Designing a minibinder against a bacterial metal-binding protein

The target was a bacterial metal-binding protein: MEKGKFKMKSDMTKYVEKAKELGAYNAKIISTDTIKTGAWTILKCRYGCKNYNTSYCCPPKTPSYKEIQNIIDCYSTGLIVQSKSDLAATTKIINKLENEIFLSGYYKAFGFGAGPCRLCEKCNMEHCAHPQEARPSMEACGIDVFATVRESGFPIEVLKGEKNESKNELNCYGLILIE

The starting minibinder was: MSEEAWKEYYKKSGKEIDEVARKLLRELFGMSDKEIDEALSDPGARMALESRIQNFYYEELEKQ

All structures and binding effects described here, however reasonable they look, were computed rather than measured.

The first mutant, E35Q+A48M, was a much poorer predicted binder than the starting design. Binder Glu35, in helix 3, had made no lasting contact, whereas Ala48, in helix 4, had rested against the target's Lys108 and Phe110. The mutant could not be placed reliably on the target. Methionine probably overfilled a space suited to alanine's methyl group, although the swaps were not tested separately.

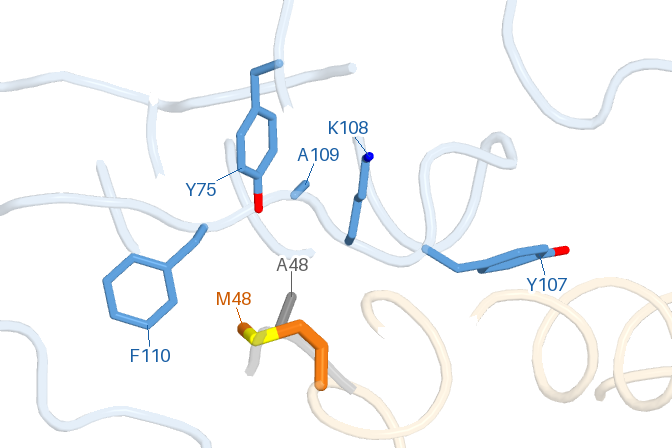
A48M beside target Tyr107, Lys108 and Phe110, with the old side chain in gray, the new one in orange and target residues in blue. Here and below, any dashes link polar atoms that lie close in one sampled model; the discussion ignores those that don't recur across predictions.

E50P was predicted to be neutral. Neither glutamate nor proline at this helix 4 position held a contact with the target. The binder shifted, and its Arg52 gained packing against target Asn99, without net benefit. The starting sequence remained the working design.

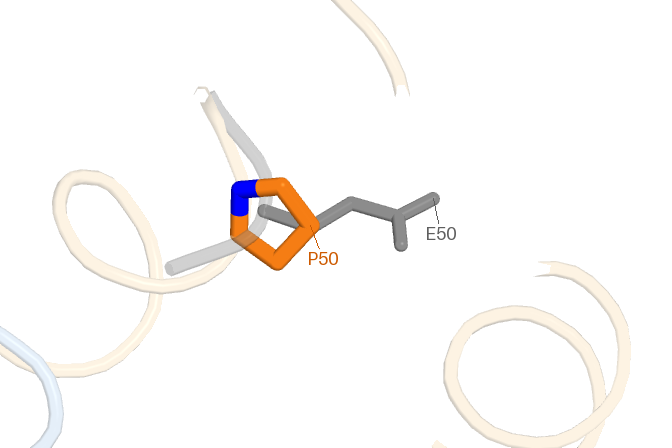
E50P on the binder, with no target residue near enough to be drawn.

Y10L+D42V+A48I was predicted to be strongly deleterious, and no trustworthy complex emerged. In the working design, binder Tyr10 in helix 1 touched target His127, and the binder's loop residue Asp42 formed a salt bridge with target Lys108. Valine could not supply that charge, and isoleucine put a branched side chain where Ala48 had met target Lys108 and Phe110. Either lost attraction or crowding could have contributed.

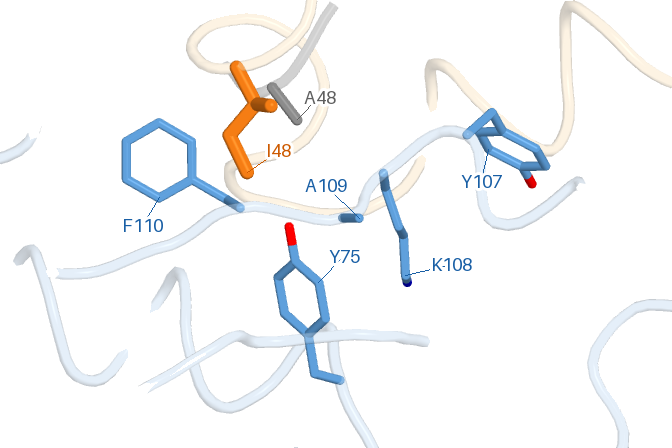
A48I laid onto the earlier design's pose, near target Tyr107, Lys108 and Phe110.

With S51P+N55Q, the binder was predicted to bind much more tightly. In helix 4, its Ser51 had made a backbone hydrogen bond with target Gln132 and a hydrogen bond to Arg135; Pro51 instead lay against target Pro131 and Arg135. Binder Gln55 kept Asn55's packing on target Gln132 but lost the hydrogen bond. Elsewhere, binder Phe29 reached target Leu103, while binder Leu25 left target Tyr107. The fit of proline's compact nonpolar ring may have outweighed the lost hydrogen bonds, which often add little where water competes for them, but neither swap could be credited alone. This mutant became the working design.

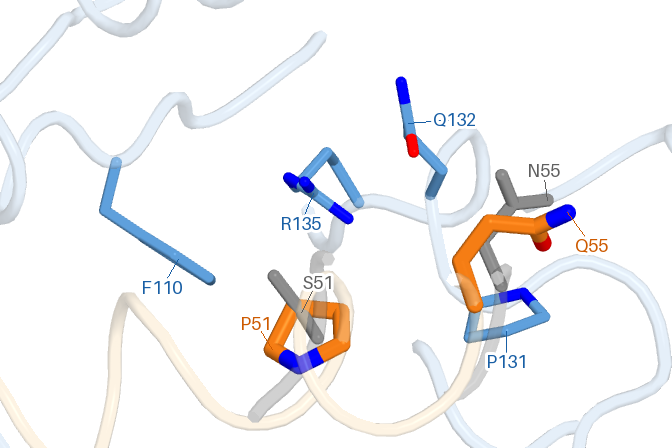
S51P+N55Q with target Phe110, Pro131, Gln132 and Arg135.

G44F gave a far poorer predicted binder. Binder Gly44, near the start of helix 4, had hydrogen-bonded through its backbone to target Tyr75. Having no side chain, glycine allows a very close approach, and a phenyl ring probably obstructed it. The mutant had no dependable bound arrangement and was dropped.

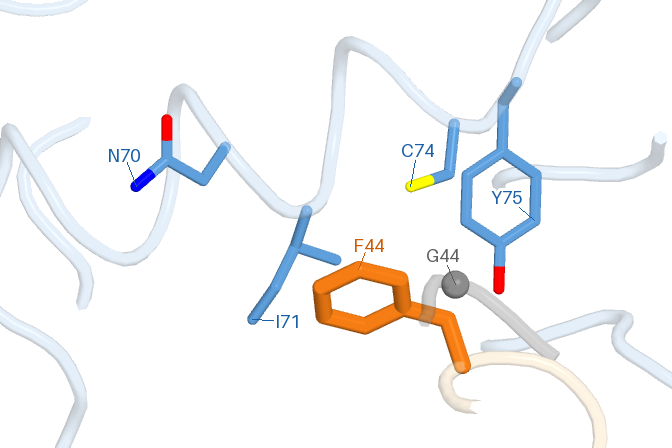
G44F with target Asn70, Ile71, Cys74 and Tyr75.

The mutant A48V+P51L+R52K was predicted to bind much more weakly, and its position on the target was uncertain. Binder Arg52 had formed a salt bridge with target Glu98, hydrogen-bonded to Asn99 and leaned on Phe102, despite the nearby positive charge of target Arg135. Lysine kept the charge but lacked arginine's flat, hydrogen-bonding guanidinium group. The other swaps enlarged binder Ala48 and removed the proline facing target Pro131, so any of these helix 4 changes might have been responsible.

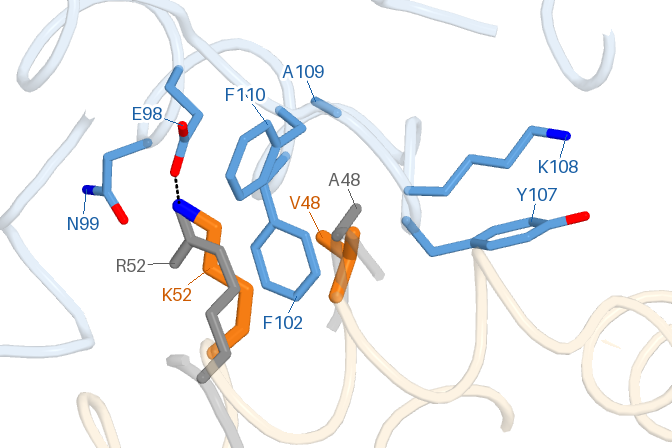
R52K and A48V with target Glu98, Asn99, Phe102, Lys108 and Phe110.

A39V+L49M was predicted to be deleterious. Binder Val39, in helix 3, touched target Tyr107 as alanine had, while Met49, in helix 4, kept leucine's contact with target Phe102 and also reached Tyr107. Binder Asp42 gained contacts with that tyrosine, but binder Phe29 and Met31 lost theirs. The larger or longer side chains may have disturbed a better arrangement around the ring, and neither was kept.

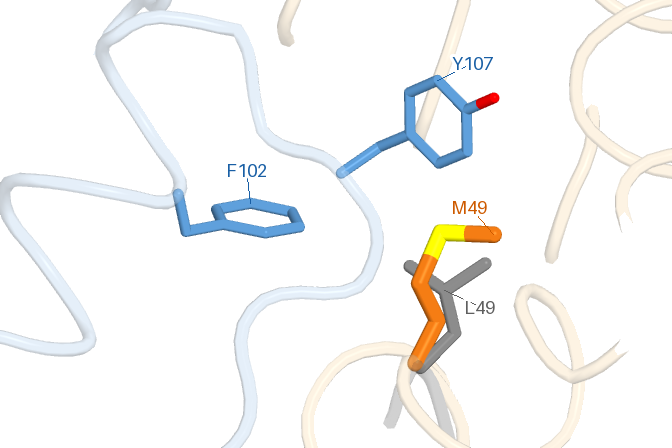
L49M with target Phe102 and Tyr107.

The single swap F29L produced a better predicted binder. In helix 2, binder Phe29 had touched target Phe102, Leu103, Gly105 and Tyr107. Leucine gave up Gly105 but added Gly4 and Phe6 near the target's N terminus, including a backbone-to-backbone hydrogen bond with Phe6. Binder Glu35 also met target Phe6, and binder Asp42 hydrogen-bonded to target Tyr107, although binder Tyr10, Gly44 and Met47 lost contacts. A smaller, still hydrophobic side chain plausibly let the target's N-terminal segment settle against the binder. The swap joined the working design.

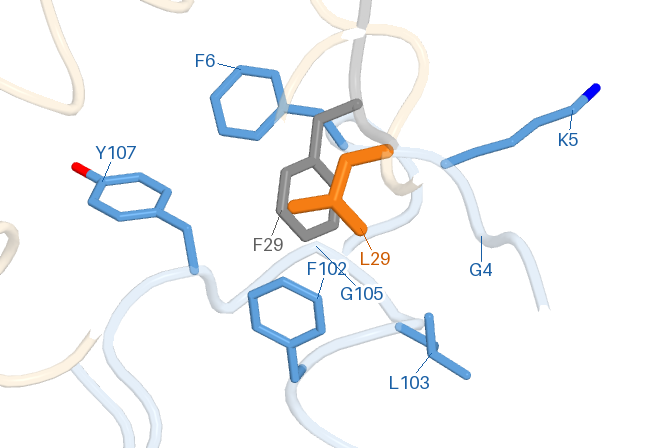
F29L among target Gly4, Phe6, Phe102, Leu103 and Tyr107.

For M1F+M31V, predicted binding was much weaker, with no credible placement on the target. Both binder methionines sat in loops, Met1 against target Ala129 and Pro131, and Met31 against target Phe6 and Tyr107. Methionine's flexible chain adapts to uneven surfaces, which a rigid ring or a short, branched valine may have been unable to do.

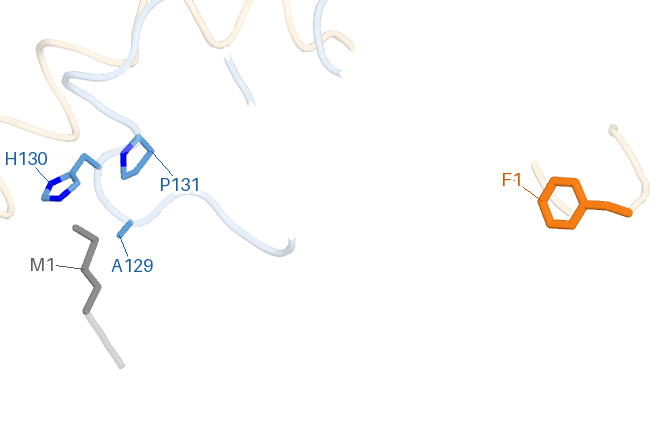
Binder M1F laid onto the earlier design's pose, beside target Ala129, His130 and Pro131.

M47W was predicted to bind about as tightly as the working design. Binder Met47, in helix 4, had touched only target Ile71, whereas tryptophan also reached Ile68 and Phe110. Binder Ala48 and Tyr58 gained contacts with target Phe110 and Pro131, respectively. The contacts did not explain why this extra packing brought no benefit, and methionine stayed.

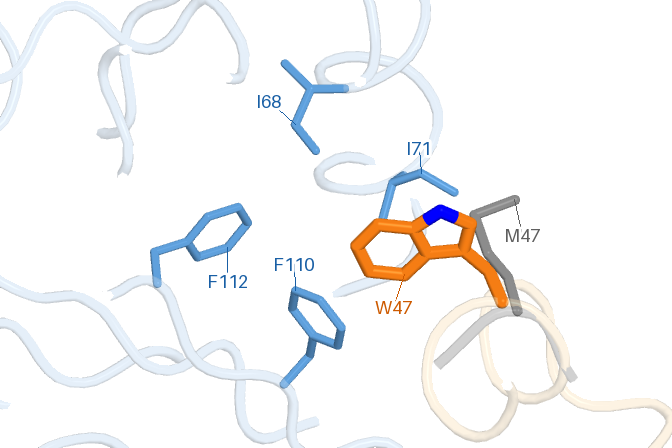
M47W with target Ile68, Ile71, Phe110 and Phe112.

L28T+L29D+L49A made a far poorer predicted binder, for which no reliable complex was obtained. All of the replaced binder leucines had lain against target Phe102, and Leu28 and Leu29 had made backbone hydrogen bonds with target Gly4 and Phe6, respectively. Threonine and alanine offered less nonpolar surface, and aspartate brought a charge that is costly to bury. Together they probably broke up this hydrophobic cluster.

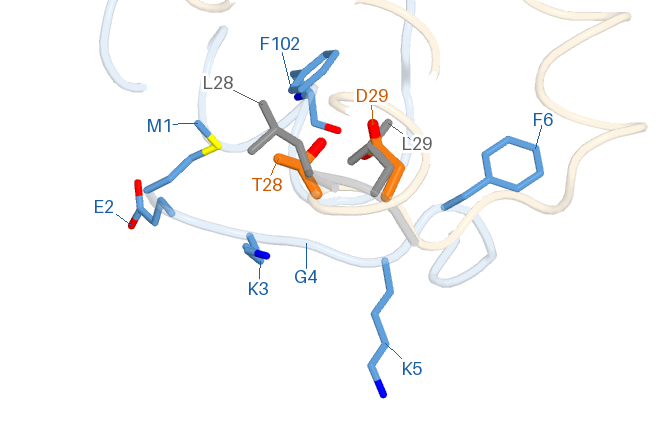
L29D and L28T laid onto the earlier design's pose, near target Met1, Gly4, Phe6 and Phe102.

The pair E35P+A45L was predicted to be highly deleterious. Binder Glu35 had by now been touching target Phe6 and forming a salt bridge with Lys7; proline did neither. In helix 4, binder Ala45 had fitted against target Tyr107 and Lys108, but leucine kept only Tyr107. The backbone hydrogen bonds from binder Leu28 and Leu29 also vanished, suggesting that one or both swaps loosened the hold on the target's N-terminal segment.

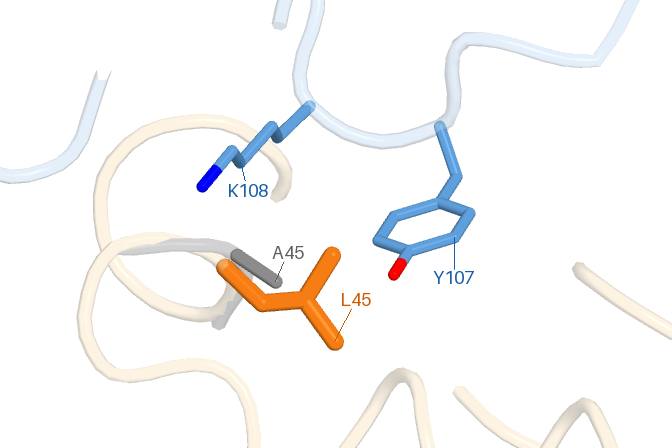
A45L with target Tyr107 and Lys108.

M47F+Q54E+E59T, all in helix 4, was predicted to be beneficial. Binder Phe47 kept methionine's contact with target Ile71 and added Pro63 and Phe110. Binder Glu54 touched target Pro131 as glutamine had, and Thr59 made no lasting contact where Glu59 had grazed target Met1. Binder Gly44 regained its hydrogen bond to target Tyr75 and Ala48 its packing on target Phe110, while binder Asp42 kept only its salt bridge. Filling a hydrophobic patch with phenylalanine was a tempting explanation, but tryptophan had also added packing there without benefit, so the other swaps may have mattered. All three entered the working design.

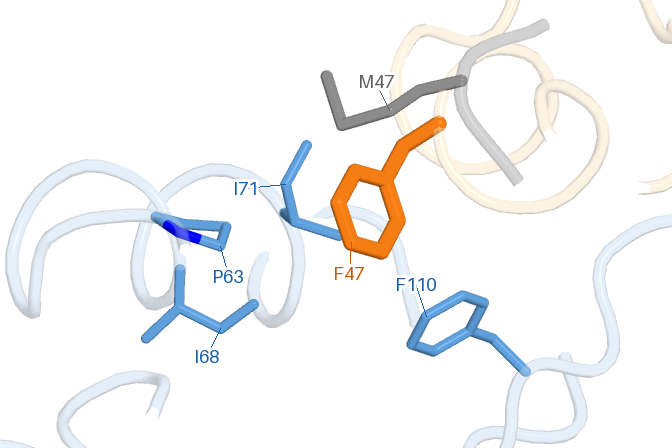
M47F with target Pro63, Ile68, Ile71 and Phe110.

The mutant D42K+F47V+R52N was predicted to bind far more weakly and found no convincing position on the target. Binder Lys42 put a positive charge where aspartate had paired with target Lys108, and Asn52 could not replace arginine's salt bridge to target Glu98. Valine was probably too short to span target Pro63, Ile71 and Phe110 as binder Phe47 had. These possible costs could not be separated.

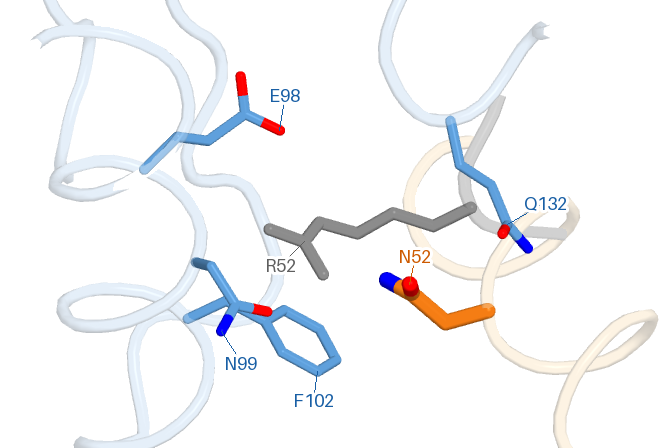
R52N with target Glu98, Asn99, Phe102 and Gln132.

P51T+Q55Y was a much poorer predicted binder. Binder Thr51 touched target Phe110 in place of Pro131 and Arg135, and Tyr55 kept target Pro131 but lost Gln132. The binder shifted, gaining some contacts along helix 2, while its Trp6 left target His127 and its Leu28 left target Met1 and Gly4. Proline and glutamine may therefore have helped to seat the whole binder, and both were retained.

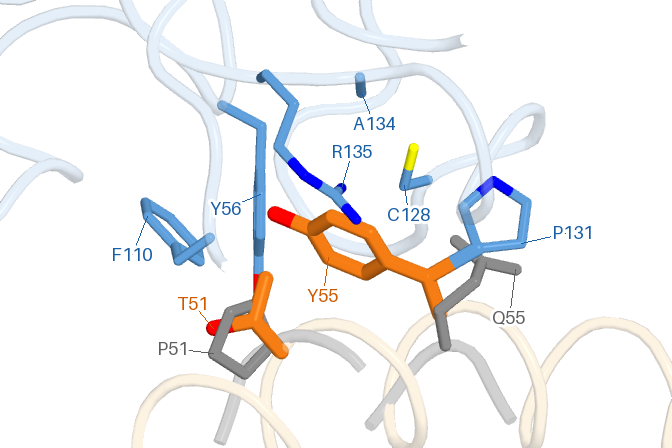
Q55Y and P51T, with the old binder laid onto the new pose, near target Phe110, Pro131 and Arg135.

The best design overall, a far better predicted binder than the start, carried F29L+M47F+S51P+Q54E+N55Q+E59T: MSEEAWKEYYKKSGKEIDEVARKLLRELLGMSDKEIDEALSDPGARFALEPRIEQFYYTELEKQ

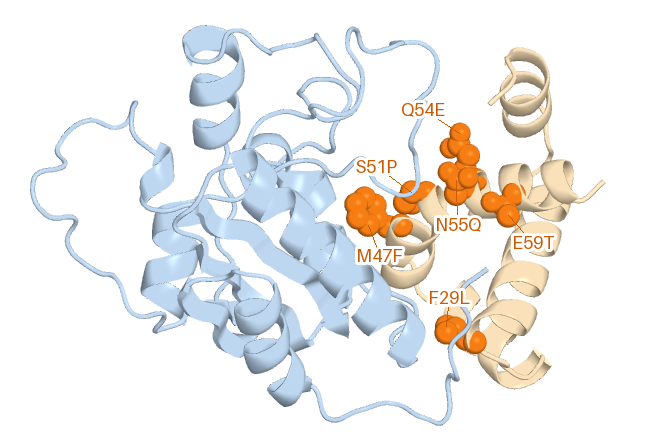
The final complex, with the target in pale blue, the binder in pale orange and side chains that differ from the start as orange spheres.

The predictions favored a binder with hydrophobic side chains on the target's Phe6, Phe102, Leu103 and Tyr107, supplied here by binder Leu28, Leu29, Met31 and Leu49. Leucine over phenylalanine at position 29 was the one gain traced to a single swap. Along binder helix 4, the favored combinations placed Phe47 against target Pro63, Ile71 and Phe110, and Pro51 with Gln55 against the target loop bearing Pro131, Gln132 and Arg135. They also kept complementary charges, with binder Asp42 facing target Lys108 and binder Arg52 facing target Glu98.

Where helix 4 approached target Tyr75, Tyr107, Lys108 and Phe110, the predictions favored small binder residues: Gly44, Ala45 and Ala48. They disfavored added bulk there, polar or charged replacements in the leucine cluster, and loss of those salt bridges. Of these cautions, only the one for Gly44 rested on an isolated swap; the rest were inferred from combined mutants.